# Design review: a minibinder against a cyanobacterial DUF4332 protein

The starting design is a helical minibinder of 78 residues. Its target is a DUF4332 domain-containing protein from Cyanophyceae, of which the sequence here may be a single domain.

Starting binder: MLSLEERRRRLKEAFPEEADLIDELFDVVERRVAAGEGEPDEVIEDVVERGPERLNEGALFYVQDVVEEYLEEAKRAQ

Target: MYSKAKIPRNTTQPCNWSIDQLPGLSPQDRTKLKGVGIKTTGQLLQTASTPQLRQALANQLQIKTQYVNKWVALADLARLPGIGSQYCGLVLHAGVCSVNQLAQTPIHRLHQQILRLQVTMMQRKDLCPQVDQVASWIKQARDLAEKHEL

Computed backbone of the complex, before any changes:
């Protein structure tokens, strides 16, 4: 007898990272976050899940809200296994700041933007992720976003 | 150390559809630096305030990082 439970709808499991692994944080920033009980990207996302909560956290840490906004964007992107802490900065710099936005992004447009960045800003075309790697990121984003909408 | 003009030029090549906005943001940076008001947090705040309605938010974060890096390097060179 075939069971409906044998057809999983969601194959993407969100990753949770130590904030020490997240790029774009100074040592002082890490210390401030740990001081308020935020040690992982999951805790950061939970604590700063809305614009109002991001502003409150920034006030508590005595920093500008735009820094918290950046950290939340990086933490959100890093939830995807194919992106993680390794590629969240690159994806952010390519103009994508959330899993939801990534799910709506055409594969070739994102790949071309990353290639452009590698050439113009980093001058390391050889380090550009391949198109099928970018495609897997977007598929993971769609899977995670679909789970939340269902 | 890359000049502010070279950083502007590279960002406009990286984001050609936002080139005019990038010029506006770098003009703000240049005015504040020329006025002796080049503290990074204050300059970044002005950049962010002008950016959100007209620039993809992720691209704004990259402009912010580039400007911040330049201002910190300029302080160390004093």

All structures and binding outcomes here are computed, not measured.

The binder's helix 4 lies across the middle of the site. Its Phe61 rests among target Asn69, Lys70, Leu92 and Cys97, and its Tyr62 against target His93, Leu117 and Met121. Binder Asp65 forms a salt bridge with target Lys70 and a hydrogen bond with target His93. On one side, helix 1 and the following loop cover target Gln113, Arg116, Leu117, Thr120 and Met121. On the other, helix 3 meets target Lys64 and Gln66.

Each step mutates the parent, meaning the best binder so far.

## Helix 4 and the middle of the site

Step 1, V48T+F61S+Y62L, leaves predicted binding about the same, and the parent stays. Binder Thr48 meets target Gln66 as the similarly sized valine does. Ser61 only grazes the surface that the phenyl ring covers, and Leu62 keeps target His93 but gives up Leu117 and Met121. With both aromatic rings removed at once, the even result could conceal opposing effects.

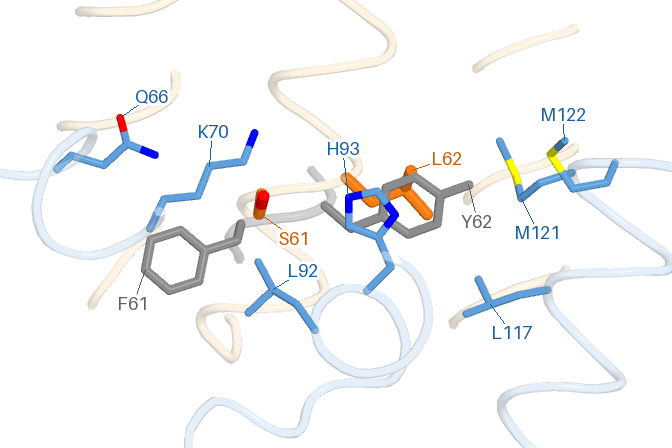
F61S and Y62L, with old side chains in gray, new ones in orange, and target residues including Lys70, Leu92, His93 and Met121 in blue. Throughout, dashed lines are the polar contacts of just the one model drawn; the text follows the consensus of the predictions, so the two can differ.

Step 2, E68W, makes little difference to the calculation and is not kept. Binder Glu68, on helix 4, lies against target Tyr67 and hydrogen-bonds to it, whereas tryptophan finds no lasting contact. That hydrogen bond appears to contribute little.

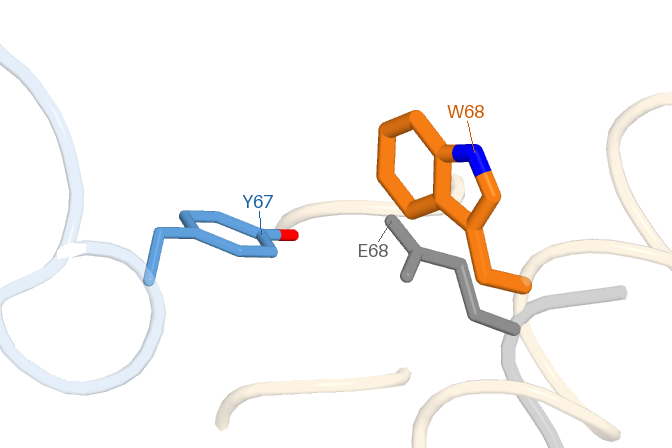
E68W beside target Tyr67.

Step 3, Y62L alone, gives a predicted gain and becomes the parent. Leucine again stays against target His93 without the tyrosine's reach to target Leu117 and Met121. Lost contacts do not explain a gain, though the smaller side chain may fit more easily. The result also suggests that V48T and F61S together cancel this benefit in step 1.

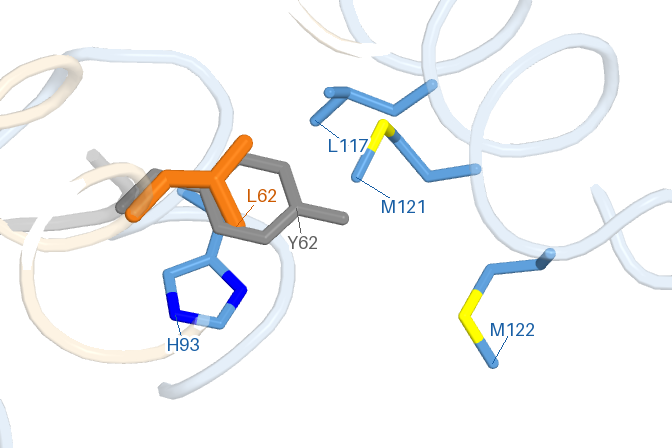
Y62L with target His93, Leu117, Met121 and Met122.

## Around target Lys64, Lys70 and Gly95

Step 4, I44Q, is predicted to weaken binding and is dropped. Binder Ile44, on helix 3, only brushes target Gln66 and Tyr67, and glutamine brushes Tyr67 alone. Such marginal contacts explain little. A polar group replacing a hydrophobic one may instead disturb the binder's own packing.

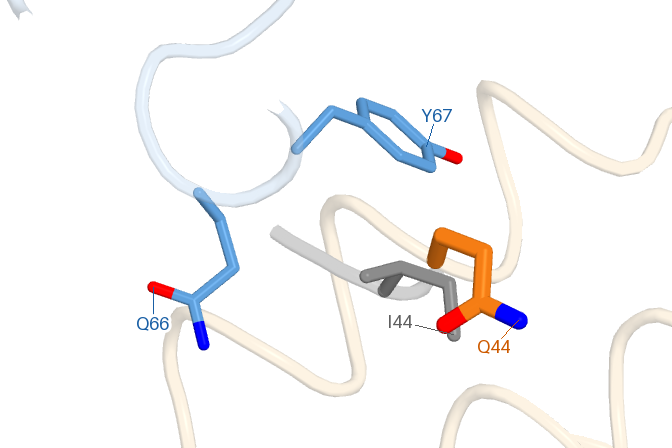
I44Q near target Gln66 and Tyr67.

Step 5, N56H, is neutral in the calculation, so the parent stands. The binder's loop asparagine sits against target Gly95 and hydrogen-bonds to its backbone, while histidine only skims target Gly95 and Gln101. Elsewhere, binder Glu68 settles against target Tyr67. The backbone bond is either dispensable or compensated.

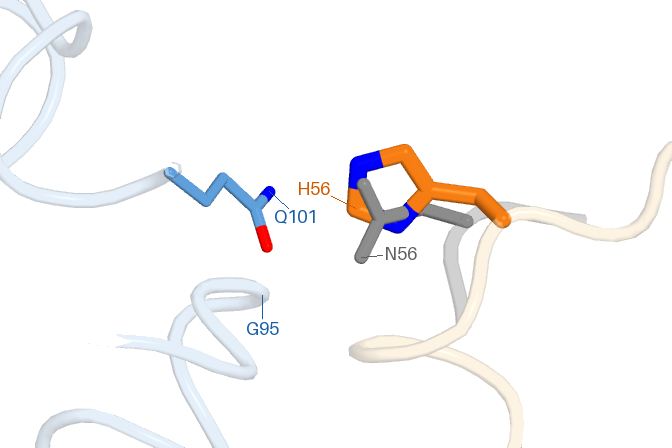
N56H with target Gly95 and Gln101.

Step 6, L11H+D65N+E68R, brings a large predicted loss and is discarded. The variant cannot be placed reliably on the target, so only the old contacts offer clues. Binder Leu11 makes a hydrophobic contact with target Met121, Asp65 engages target Lys70 and His93, and Glu68 grazes target Tyr67. Removing two negative charges and adding a positive one near a target lysine is a plausible cause, but the more polar residue at binder position 11 could also be responsible.

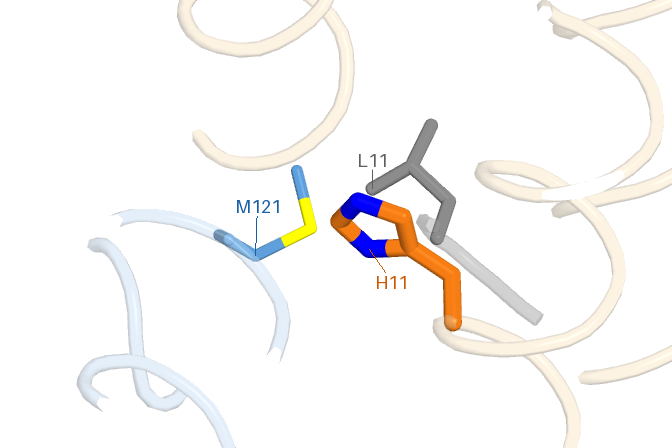
L11H beside target Met121.

Step 7, E45A, produces no clear predicted change and is not carried forward. Alanine removes the helix 3 salt bridge to target Lys64, leaving a glancing contact. Binder Asp41 gains a hydrogen bond to target Tyr67, and binder Phe15 loses its hold on target Leu117. Salt bridges exposed to water are often worth little, which may be the case here.

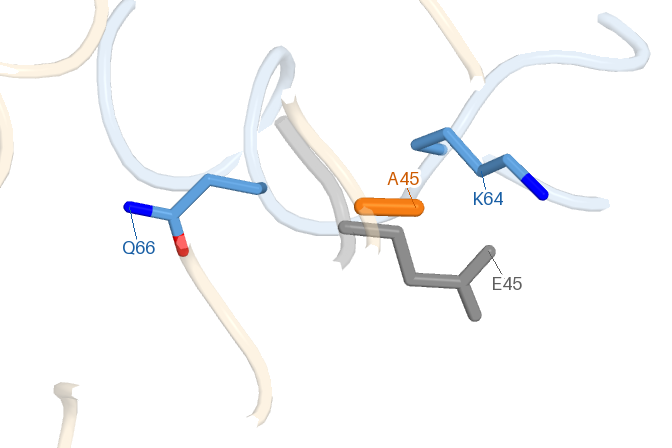
E45A with target Lys64 and Gln66.

## Helix 1 and its loop

Step 8, E13K+F15H+A59V, is strongly favored by the calculation, and all three mutations enter the parent. Binder Lys13 lies against target Thr120 as the glutamate does, and Val59 on helix 4 remains marginal, near target Gly95. Binder Arg10 loses its close contact with target Met121.

The most visible change is in the loop. Binder Phe15 leans on target Gln113 and Leu117, whereas His15 nestles against target Ala94 and Gln113 and hydrogen-bonds to both Gln113 and the backbone of target His93. Histidine retains a flat ring while adding nitrogens suited to these polar partners. It cannot take the credit alone, however, since the charge reversal at position 13 or the added bulk at 59 may also matter.

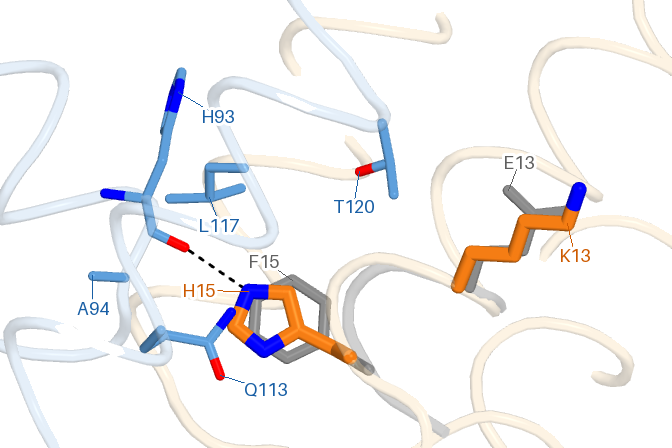
F15H and E13K with target His93, Ala94, Gln113, Leu117 and Thr120.

## Behind the contact surface

Step 9, P40V+P52K, is predicted to strengthen binding, and both mutations are retained. Neither binder position, 40 in helix 3 or 52 in the following loop, holds a target contact before or after, so contacts do not explain the gain. Proline restricts the backbone and lacks an amide hydrogen, and replacing it may let the binder settle into a more suitable shape.

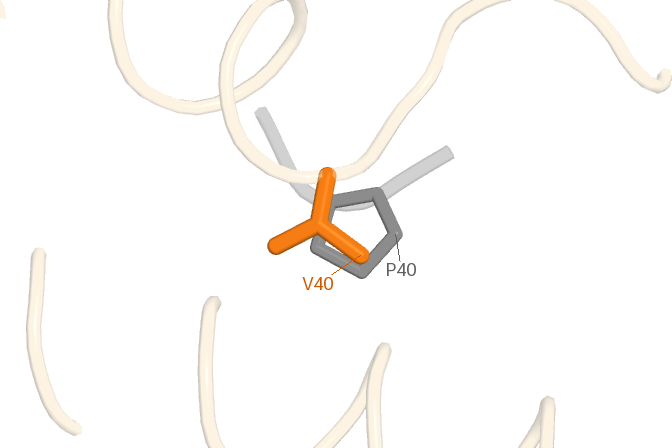
P40V, with no target residue close enough to draw.

Step 10, D46E+L55M+A74L, comes out level with the parent in the calculation and is set aside. These binder positions, in helix 3, the next loop and helix 4, make no sustained target contact in either form. The hydrogen bond from binder Asp41 to target Tyr67 appears again, without evident benefit.

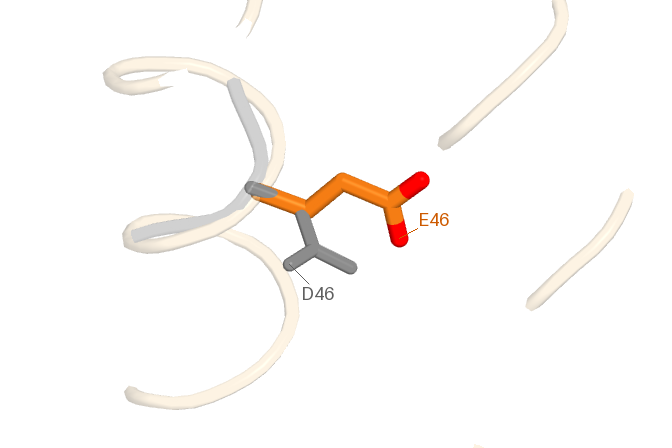
D46E, with no target residue within drawing range.

## The surfaces facing target His93 and Met121

Step 11, E45L+L62Y+D65V, is strongly disfavored by the calculation and is dropped. No dependable bound arrangement emerges. The mutations remove the acids that pair with target Lys64 and Lys70 and restore the bulkier tyrosine beside target His93. Since step 7 tolerates losing Glu45 and the starting design accommodates Tyr62, suspicion falls on Asp65, which step 6 also replaces. Valine can supply neither its salt bridge nor its hydrogen bond, although neither step isolates the position.

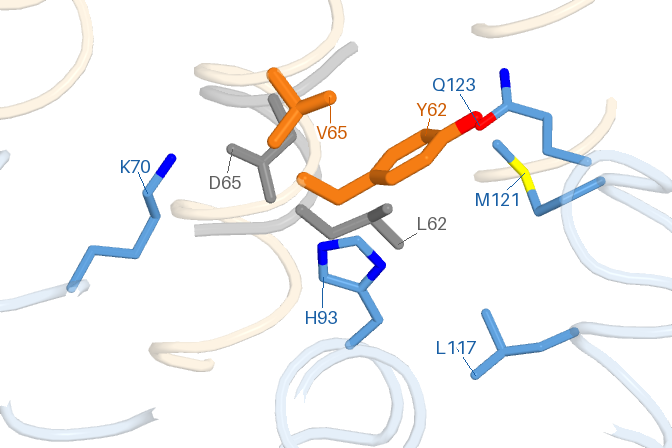
L62Y and D65V, with the variant laid onto the parent's pose, near target Lys70, His93, Leu117, Met121 and Gln123.

Step 12, R10H+L62V, is predicted to weaken binding greatly, and the parent is unchanged. On helix 1, His10 rests against target Thr120, where arginine only skims Thr120 and Met121. Binder Val62 still meets target His93. The losses lie elsewhere: binder Leu11 and Ala14 come away from target Met121, and binder His15 no longer nestles against target Gln113. Either the new ring or the shorter, β-branched valine may shift how helix 1 is seated.

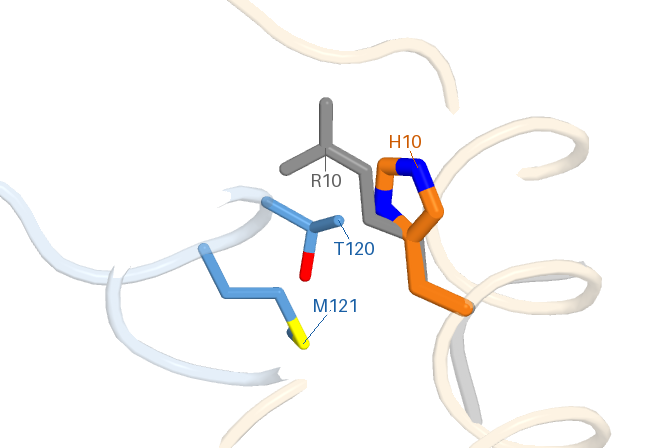
R10H with target Thr120 and Met121, the parent laid onto the variant's pose.

## The periphery

Step 13, L2I+D46E, has no appreciable predicted effect and is not kept. Both mutations are conservative, one near the binder's N terminus and one in helix 3, and neither the old nor the new side chains engage the target steadily.

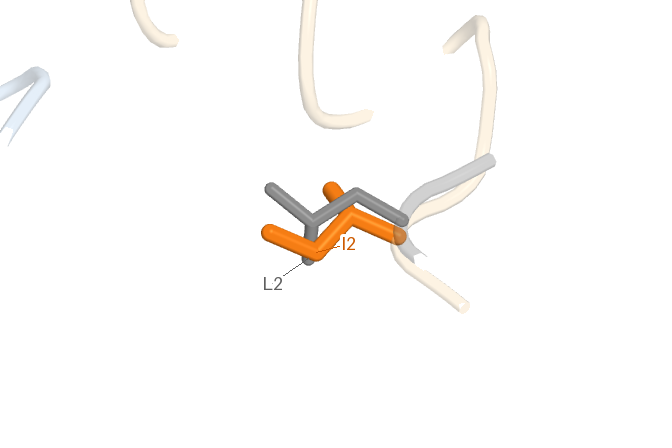
L2I, with no target residue near enough to show.

## The target Leu92 patch and its flanks

Step 14, A14G+F61L, gives a large predicted loss and is rejected. Binder Gly14 keeps the backbone hydrogen bond to target Gln113 and adds one to target Thr120, but loses the alanine's contact with target Met121. Binder Leu61 reaches target Lys70 and Leu92 but, unlike phenylalanine, not Asn69 or Cys97. Both mutations reduce nonpolar contact, and glycine may also loosen helix 1, so either could account for the result.

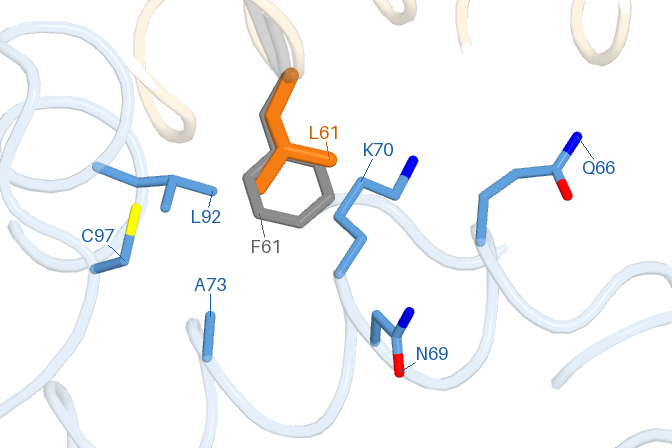
F61L among target Gln66, Asn69, Lys70, Ala73, Leu92 and Cys97.

Step 15, E57P+Q64M, is disfavored by the calculation and goes no further. Early in helix 4, proline keeps only a trace of the glutamate's contact with target Cys97. Binder Gln64 lightly touches target Gln66 and Lys70, while Met64 lies against target Tyr67, as binder Ile44 now does. Meanwhile, binder Asn56 loses its close fit to target Gly95, and binder Phe61 its fit to target Cys97. Contact gained at Tyr67 seems a poor exchange for contact along this target loop.

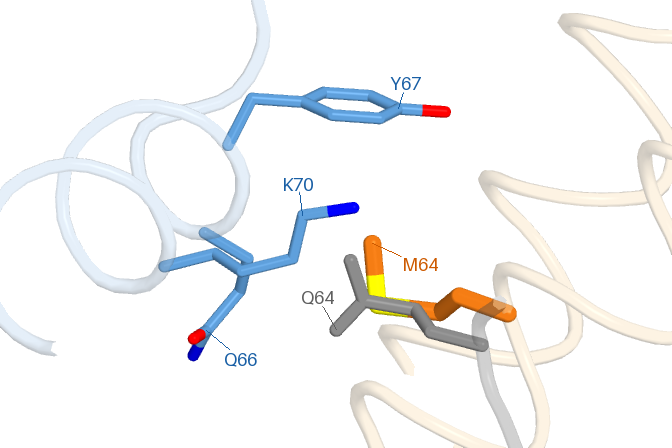
Q64M with target Gln66, Tyr67 and Lys70.

Step 16, K13R+H15F+D41F, leaves predicted binding roughly unchanged, and the parent stays. Binder Arg13 keeps the contact with target Thr120. Phe15 returns to target Gln113 and Leu117, giving up the bond to the target His93 backbone, and Phe41 is as marginal near target Lys64 as the aspartate it replaces. Binder Ala14 and Pro16 also ease away from target Met121 and Arg116, respectively. The contacts do not explain the even result, which cautions against attributing step 8 to His15 alone.

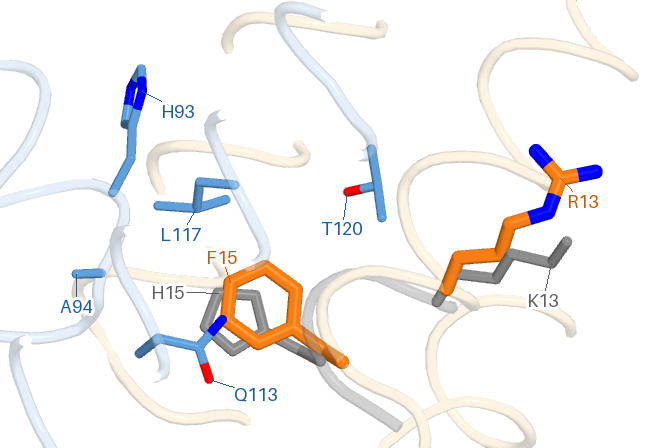
H15F and K13R with target His93, Ala94, Gln113, Leu117 and Thr120.

## The whole interface

The best design is the parent established in step 9, carrying E13K+F15H+P40V+P52K+A59V+Y62L. It shows a large predicted gain over the start, and its interface is modelled with confidence.

Final binder: MLSLEERRRRLKKAHPEEADLIDELFDVVERRVAAGEGEVDEVIEDVVERGKERLNEGVLFLVQDVVEEYLEEAKRAQ

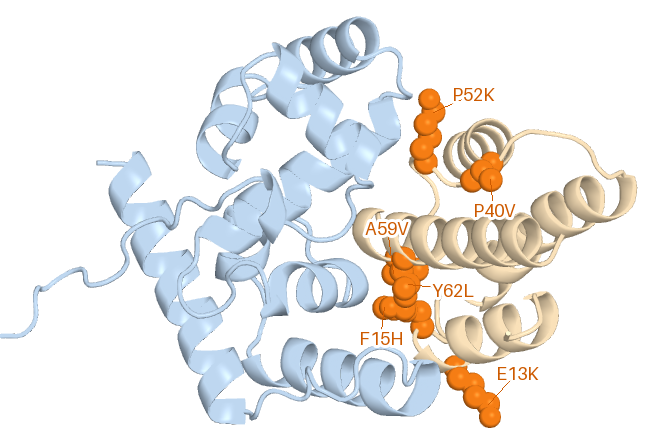
The final complex, with the target in pale blue, the binder in pale orange and side chains that differ from the start as orange spheres.

The predictions favor a binder centered on helix 4, with an aromatic ring at position 61 spanning target Asn69, Lys70, Leu92 and Cys97, leucine at 62 against target His93, and aspartate at 65 linking target Lys70 and His93. Of these preferences, only leucine over tyrosine rests on an isolated mutation.

On helix 1, they favor nonpolar Leu11 and Ala14 against target Met121. Binder Lys13, His15 and Val59 are favored as a set, although phenylalanine at 15 is tolerated in one combination. Away from the main contacts, the calculation prefers isoleucine to glutamine at 44, and valine and lysine to the prolines at 40 and 52. The polar contacts of binder Glu45, Asn56 and Glu68 can each be given up at little predicted cost.

The changes to avoid, each inferred from combined mutations, are removing the charge at binder position 65, shrinking positions 14 and 61 together, pairing His10 with Val62, and pairing Pro57 with Met64. The last two combinations add contacts but weaken predicted binding, apparently by drawing the binder away from target Met121 or from the target loop bearing Gly95 and Cys97.